# Designing a minibinder for an HxlR-family regulator

The target is an HxlR-family transcriptional regulator from Acidobacteriaceae.

Target sequence: MGVSKKEISPCPIDVTLSVIDGRWKGTILWRLLDGPMRTNELRKSIPEITERMLLRHLREMTGAGILERHQEQGLPLKVHYSITPYGLTLVPVLDALCTWGREHLKRDLAT

Starting binder: NKLTLKEKEKEVKKAIKEGEKLYKKEFKNSGDTEKKDYIKFALKNYKILLKEAEKSENFEKLLEILMRGFKRFLKKIKQ

Predicted starting complex, target first:
Amino acid sequence: MGVSKKEISPCPIDVTLSVIDGRWKGTILWRLLDGPMRTNELRKSIPEITERMLLRHLREMTGAGILERHQEQGLPLKVHYSITPYGLTLVPVLDALCTWGREHLKRDLAT
Amino acid sequence: NKLTLKEKEKEVKKAIKEGEKLYKKEFKNSGDTEKKDYIKFALKNYKILLKEAEKSENFEKLLEILMRGFKRFLKKIKQ
Repeated sequence: MGVSKKEISPCPIDVTLSVIDGRWKGTILWRLLDGPMRTNELRKSIPEITERMLLRHLREMTGAGILERHQEQGLPLKVHYSITPYGLTLVPVLDALCTWGREHLKRDLAT
Repeated sequence: NKLTLKEKEKEVKKAIKEGEKLYKKEFKNSGDTEKKDYIKFALKNYKILLKEAEKSENFEKLLEILMRGFKRFLKKIKQ
């Protein structure tokens, strides 16, 4: 396990935000709840995302340990992304954020 | 809409059995090795995530989320 050696840690909320920072990271996680997906399948499931942005998010999320990149032996190259056990622990956090956001939208519409 | 925890666990067991049946069907139809390997990997991943969910104080919520996701997966791979 790679433990940060920094003696001054960011506020825990800032750490969380740095992990989920990215317009599409929550959406990517939600899509992968439907099972492992190849990069092309993910891109098609999120029409607004560019391939460059998707690859960057996948790299960052894999580096954070919330996704796993699986390469099967064989031709052509077969790579799937899946949610790790650690990544699953983020799901209730994101769900709570989504719930709060939906309620916030109701305040804006009501006013 | 509001299933009990016991009912959710029953639905999960049913979904896993369905996934295993689909894997066996694709295994018999050896012509599509890619789909067979994908189903096997997805089942493995789903079971690992269920074990993690069982440890969580959010178990019931995670179980519901995983159940819905896996049902969508099964629907996708059936056609």

All structures and binding effects here are computed, not measured.

## Around the target's Pro36

Q: Binder Ala42 touches target Pro36, Arg72 salt-bridges target Asp34, and Phe73 grazes that aspartate. What does Ala42→Val/Arg72→His/Phe73→Gln do to the interaction?

A: It is predicted to loosen it greatly. Gln73 hydrogen-bonds to the target's Asp34 backbone, but the shorter, mostly neutral His72 loses the salt bridge, a plausible cost.

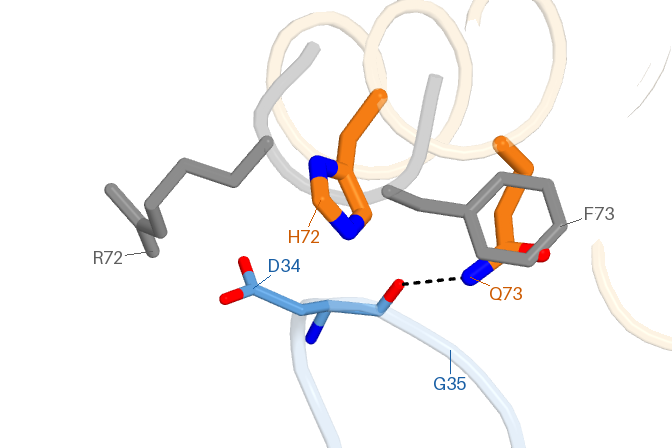
Phe73→Gln and Arg72→His near target Asp34 and Gly35, with old side chains gray, new ones orange and target residues blue. Only one of the repeated predictions is pictured each time, with dashes for its possible hydrogen bonds; the text goes by what most predictions agree on, which may be fewer bonds.

Q: Binder Glu34 pairs with target Arg38, Tyr38 hydrogen-bonds to the target's Pro36 backbone, and Leu62 meets target Leu88, Val91 and Pro92. Is Glu34→Asp/Tyr38→Phe/Leu62→Ile enhancing, neutral or detrimental?

A: Strongly detrimental, by prediction. The binder's new aspartate pairs with target Lys78 instead, near the like-charged target Glu72. Phe38 lacks the hydrogen-bonding hydroxyl, and Ile62 misses target Val91. Any of these could contribute.

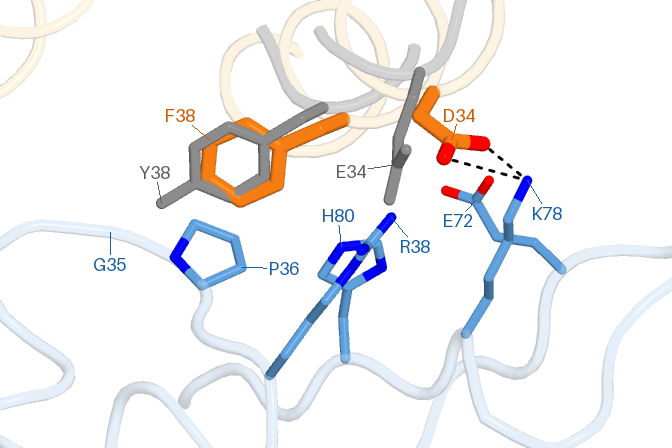
Tyr38→Phe and Glu34→Asp near target Pro36, Arg38, Glu72 and Lys78.

Q: Binder Glu26 has no lasting target contact, while Tyr38 rests on target Pro36 and His80. Does Glu26→Ala/Tyr38→Met compromise binding?

A: No, predicted binding strengthens, making this the best design so far. Met38 gives up the hydrogen bond but adds target Arg38, and binder Phe73 settles against target Asp34, Gly35 and Pro36. Flexible methionine may fit better, though Ala26 could help from outside the interface.

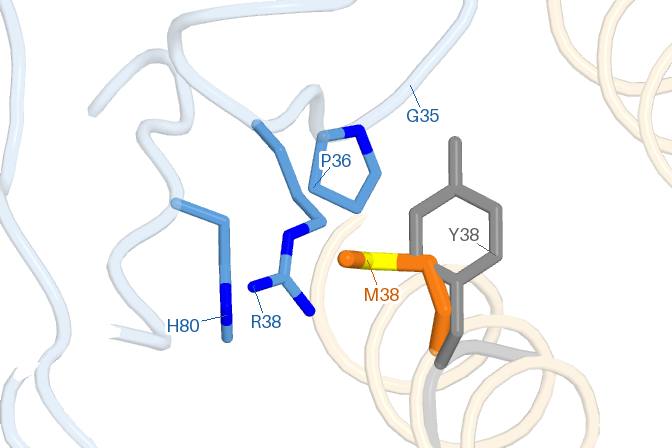
Tyr38→Met beside target Pro36, Arg38 and His80.

Q: Binder Glu34 now pairs with target Arg38 and Lys78, Phe41 covers target Pro36, His70, His80 and Ser82, and Leu66 touches target Leu88. Does Glu34→Gly/Phe41→Met/Leu66→Ile reduce binding?

A: Yes, sharply, in the model. Ile66 keeps its contact, but Gly34 forfeits both salt bridges and Met41 retains only the histidines. Lost charge pairing and thinner packing probably add up.

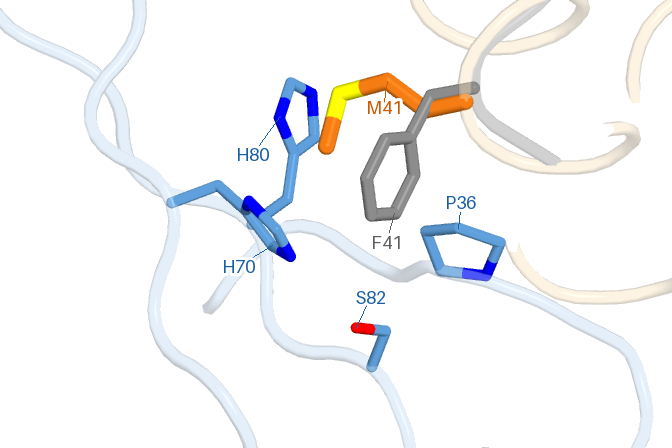
Phe41→Met among target Pro36, His70, His80 and Ser82.

## Along the binder's second and third helices

Q: Binder Ile65 touches target Leu33, Phe73 lies along target Asp34 to Pro36, and Lys76 has no stable partner. Tighter or looser after Ile65→Tyr/Phe73→Asn/Lys76→Arg?

A: Tighter, as predicted, and this becomes the best design so far. Tyr65 spans target Trp30, Leu33 and Val91 and hydrogen-bonds to target Asp95. Arg76 contacts target Met37 and salt-bridges target Glu41, while Asn73 keeps only target Asp34. The tyrosine's broad ring and the new charge pair are both plausible contributors.

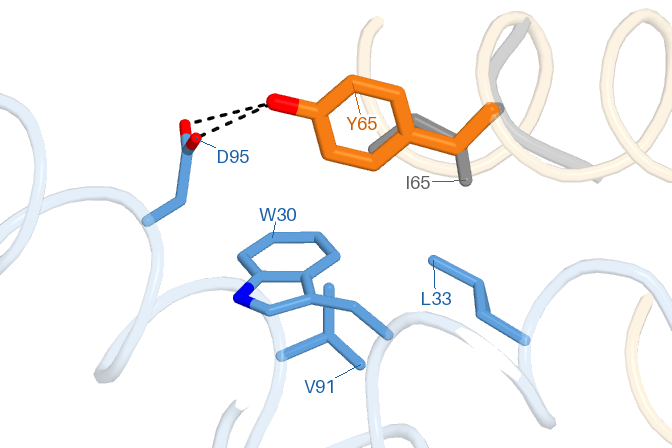
Ile65→Tyr with target Trp30, Leu33, Val91 and Asp95.

Q: Binder Met38 lies along target Pro36 to Arg38, Phe41 contacts target Pro36, Glu72 and His80, and Ala53 skims target Leu88. What does Met38→Arg/Phe41→Thr/Ala53→Pro do?

A: The predicted interaction loosens drastically, leaving no reliable pose. The new arginine may repel target Arg38, threonine offers less surface, and proline could disrupt the binder's second helix.

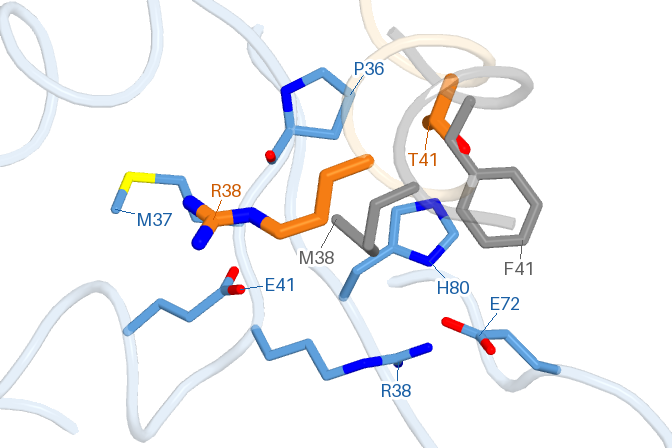
Met38→Arg and Phe41→Thr, overlaid on the earlier pose near target Pro36, Arg38 and His80.

Q: Binder Leu49 sits against target Ile83 and Leu88, and Asn73 against target Asp34. How would you classify Leu49→Met/Asn73→Tyr?

A: As very detrimental to computed affinity. Met49 keeps both partners, Tyr73 shifts to target Pro36, and binder Met38 trades target Met37 and Arg38 for His80. These modest changes don't readily explain the drop.

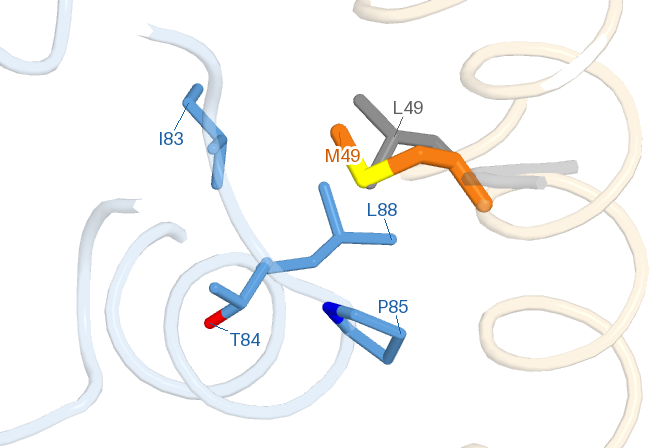
Leu49→Met beside target Ile83 and Leu88.

Q: Binder Asn45 touches target Pro36 and hydrogen-bonds to the target's Ile83 backbone, while Ile48 rests on target Pro85. Does Asn45→Val/Ile48→Met compromise binding?

A: Yes, the prediction is far weaker, with no dependable placement. Valine's side chain cannot hydrogen-bond, which may remove an anchor.

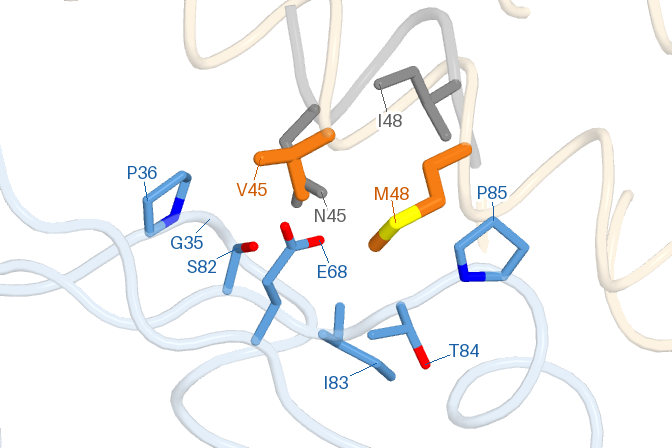
Asn45→Val and Ile48→Met, overlaid on the earlier pose near target Pro36, Ile83 and Pro85.

Q: Binder Glu52 lies against target Pro85, Leu88 and Thr89, and Tyr65 stretches from target Trp30 to Asp95. Does Glu52→Ile/Tyr65→His reduce binding?

A: Yes, a steep fall is predicted, and the pose becomes uncertain. Histidine may be too short to bridge that patch, and β-branched isoleucine may suit the helix less than glutamate.

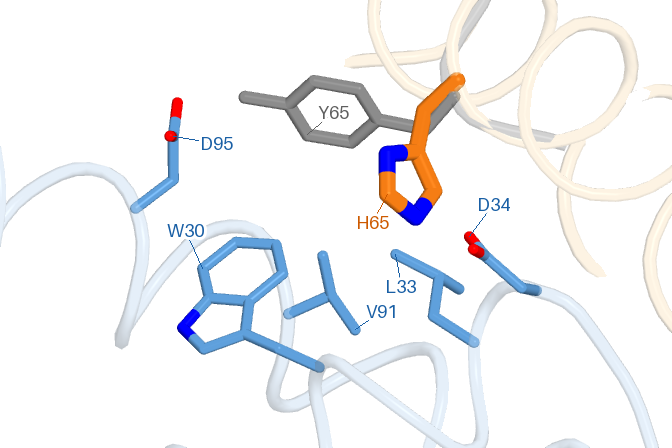
Tyr65→His, overlaid on the earlier pose near target Trp30, Leu33, Val91 and Asp95.

## The target's strands and nearby loops

Q: Binder Phe41 leans on target His80, Asn45 bonds to the target's Ile83 backbone, and Arg72 pairs with target Asp34. Tighter or looser after Phe41→His/Asn45→Ile/Arg72→Asn?

A: Much looser, the model says. His41 hydrogen-bonds to target His70 and His80, but Ile45 loses the backbone bond and Asn72 the salt bridge. The new bonds apparently don't compensate.

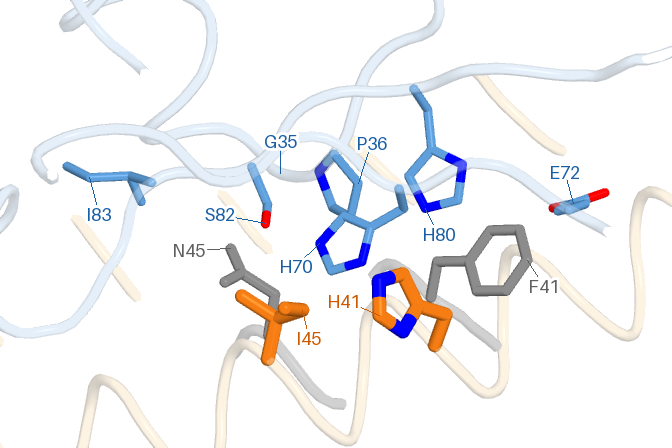
Phe41→His and Asn45→Ile near target His70, His80 and Ile83.

Q: Binder Glu34 pairs with target Arg38 and Lys78, while Leu49 and Leu62 flank target Leu88. What does Glu34→Pro/Leu49→Gln/Leu62→Ile do?

A: It greatly loosens the modelled interaction. Pro34 swaps both salt bridges for a backbone hydrogen bond to target Arg38. Polar Gln49 loses target Ile83, Ile62 again misses target Val91, and binder Asn45's backbone bond disappears. The damage is probably shared.

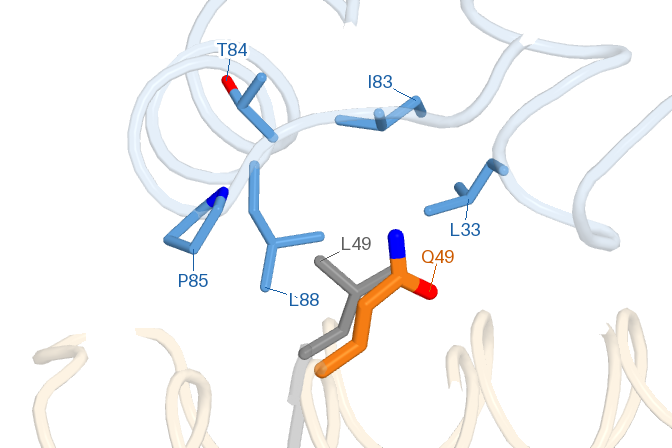
Leu49→Gln near target Ile83 and Leu88.

Q: Binder Asn45 holds the target's Ile83 backbone, and Arg72 and Asn73 both meet target Asp34. Enhancing, neutral or detrimental for Asn45→Met/Arg72→Lys/Asn73→His?

A: Severely detrimental in the prediction, with no convincing pose. Lysine preserves the charge, so suspicion falls more on the missing amide at 45 or the bulkier ring at 73.

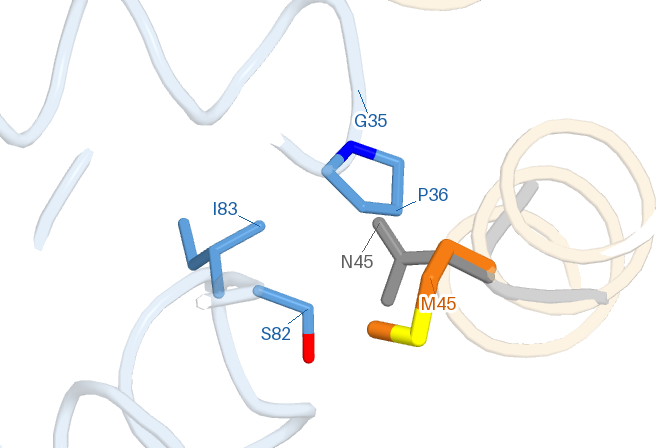
Asn45→Met, overlaid on the earlier pose near target Pro36, Ser82 and Ile83.

## The charged contacts and their neighbours

Q: Binder Leu49 contacts target Ile83 and Leu88, while Lys61 and Arg76 salt-bridge target Asp95 and Glu41, respectively. Does Leu49→Gly/Lys61→Arg/Arg76→Tyr compromise binding?

A: Yes, heavily, by prediction, and no trustworthy pose emerges. Glycine removes a hydrophobic side chain and may destabilize the helix, while tyrosine cannot form a salt bridge.

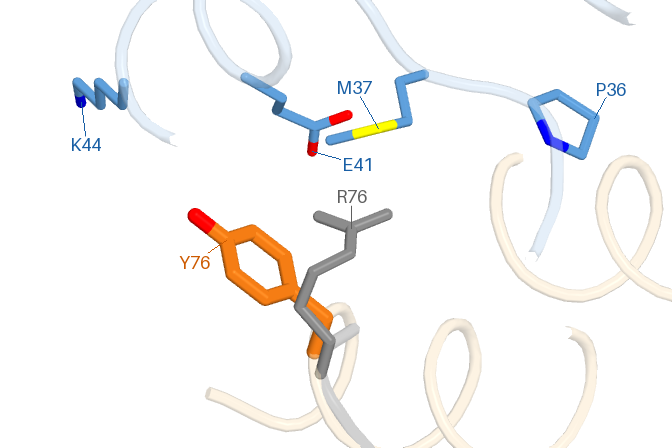
Arg76→Tyr, overlaid on the earlier pose near target Met37 and Glu41.

Q: Binder Gly69 and Phe70 only brush target Asp34. Does Gly69→Tyr/Phe70→Trp reduce binding?

A: Yes, predicted binding drops steeply and the placement is unresolved. The larger rings may crowd the target or disturb the binder's own core.

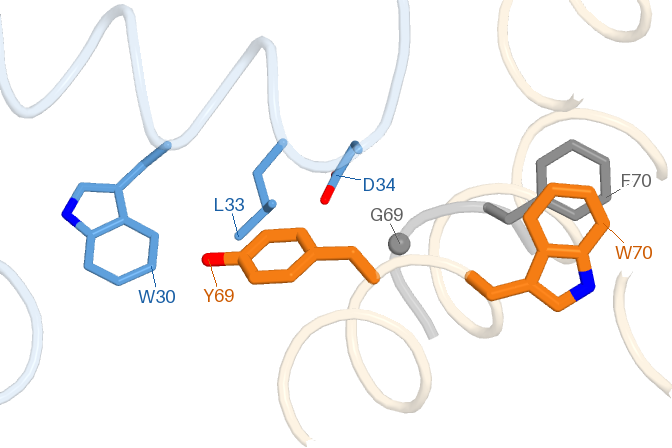
Gly69→Tyr and Phe70→Trp, overlaid on the earlier pose near target Trp30, Leu33 and Asp34.

Q: Binder Ala42 grazes target Pro36, Ile48 touches target Pro85, and Arg72 pairs with target Asp34. Tighter or looser after Ala42→Leu/Ile48→Leu/Arg72→Lys?

A: Predicted to be looser, though less drastically. Each leucine contacts its proline, Lys72 keeps the salt bridge, and binder Asn73 gains hydrogen bonds to the target backbone. Binder Met38 slips off target Met37, but the contacts offer no clear explanation.

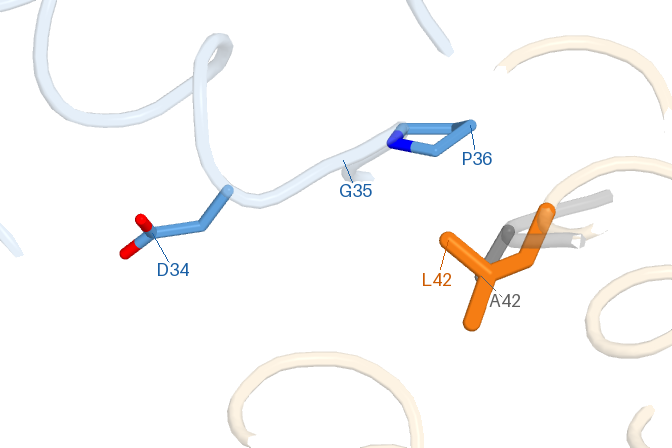
Ala42→Leu beside target Gly35 and Pro36.

Q: Binder Glu34 salt-bridges target Arg38 and Lys78, and Asn45 bonds to the target's Ile83 backbone. What does Glu34→Phe/Asn45→Ile do?

A: A far looser interaction is predicted. Phe34 still touches target Arg38 and Ile45 meets target Pro85, but nonpolar contact seems a poor replacement for the lost polar bonds.

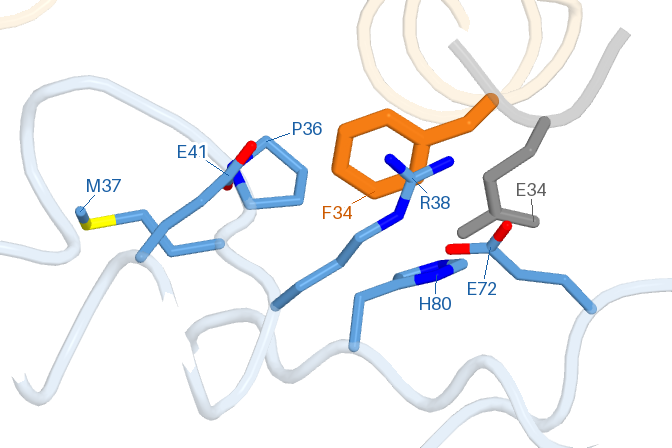
Glu34→Phe near target Arg38 and Glu41, with the old binder overlaid on the new pose.

## What this target wants

The best design overall carries Glu26→Ala/Tyr38→Met/Ile65→Tyr/Phe73→Asn/Lys76→Arg. It is predicted to bind far better than the starting binder, with a confidently modelled interface.

Final binder: NKLTLKEKEKEVKKAIKEGEKLYKKAFKNSGDTEKKDMIKFALKNYKILLKEAEKSENFEKLLEYLMRGFKRNLKRIKQ

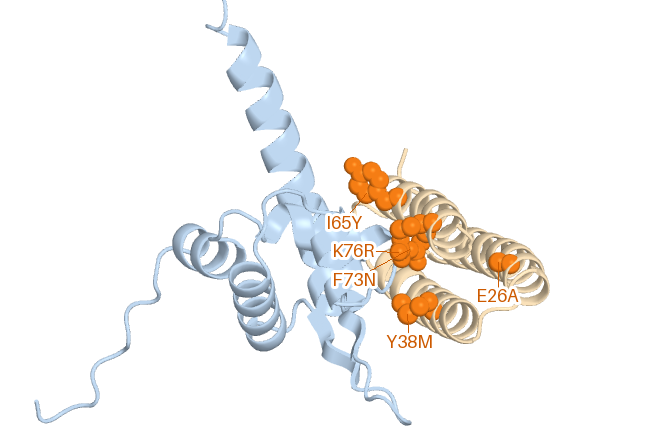
The final complex, with the target pale blue, the binder pale orange and changed side chains as orange spheres.

Every mutant combined edits, so single-position preferences are inferences. On the binder's second helix, the predictions favor acidic Glu34 facing target Arg38 and Lys78, flexible Met38 and aromatic Phe41 around target Pro36, and the Asn45 amide bonding to the target's Ile83 backbone. Hydrophobic Ile48, Leu49, Leu62 and Leu66, together with Glu52, cover the target's surface around Pro85 and Leu88.

On the third helix, they favor Tyr65, whose ring and hydroxyl span target Trp30 to Asp95, and compact Asn73. Positive charges at binder positions 61, 72 and 76 meet target Asp95, Asp34 and Glu41, respectively.

The predictions argue against nonpolar residues at binder position 45, giving up the salt bridges, swapping the leucines at 49 and 62, placing proline or glycine in the second helix, and adding bulk at 42, 69 and 70.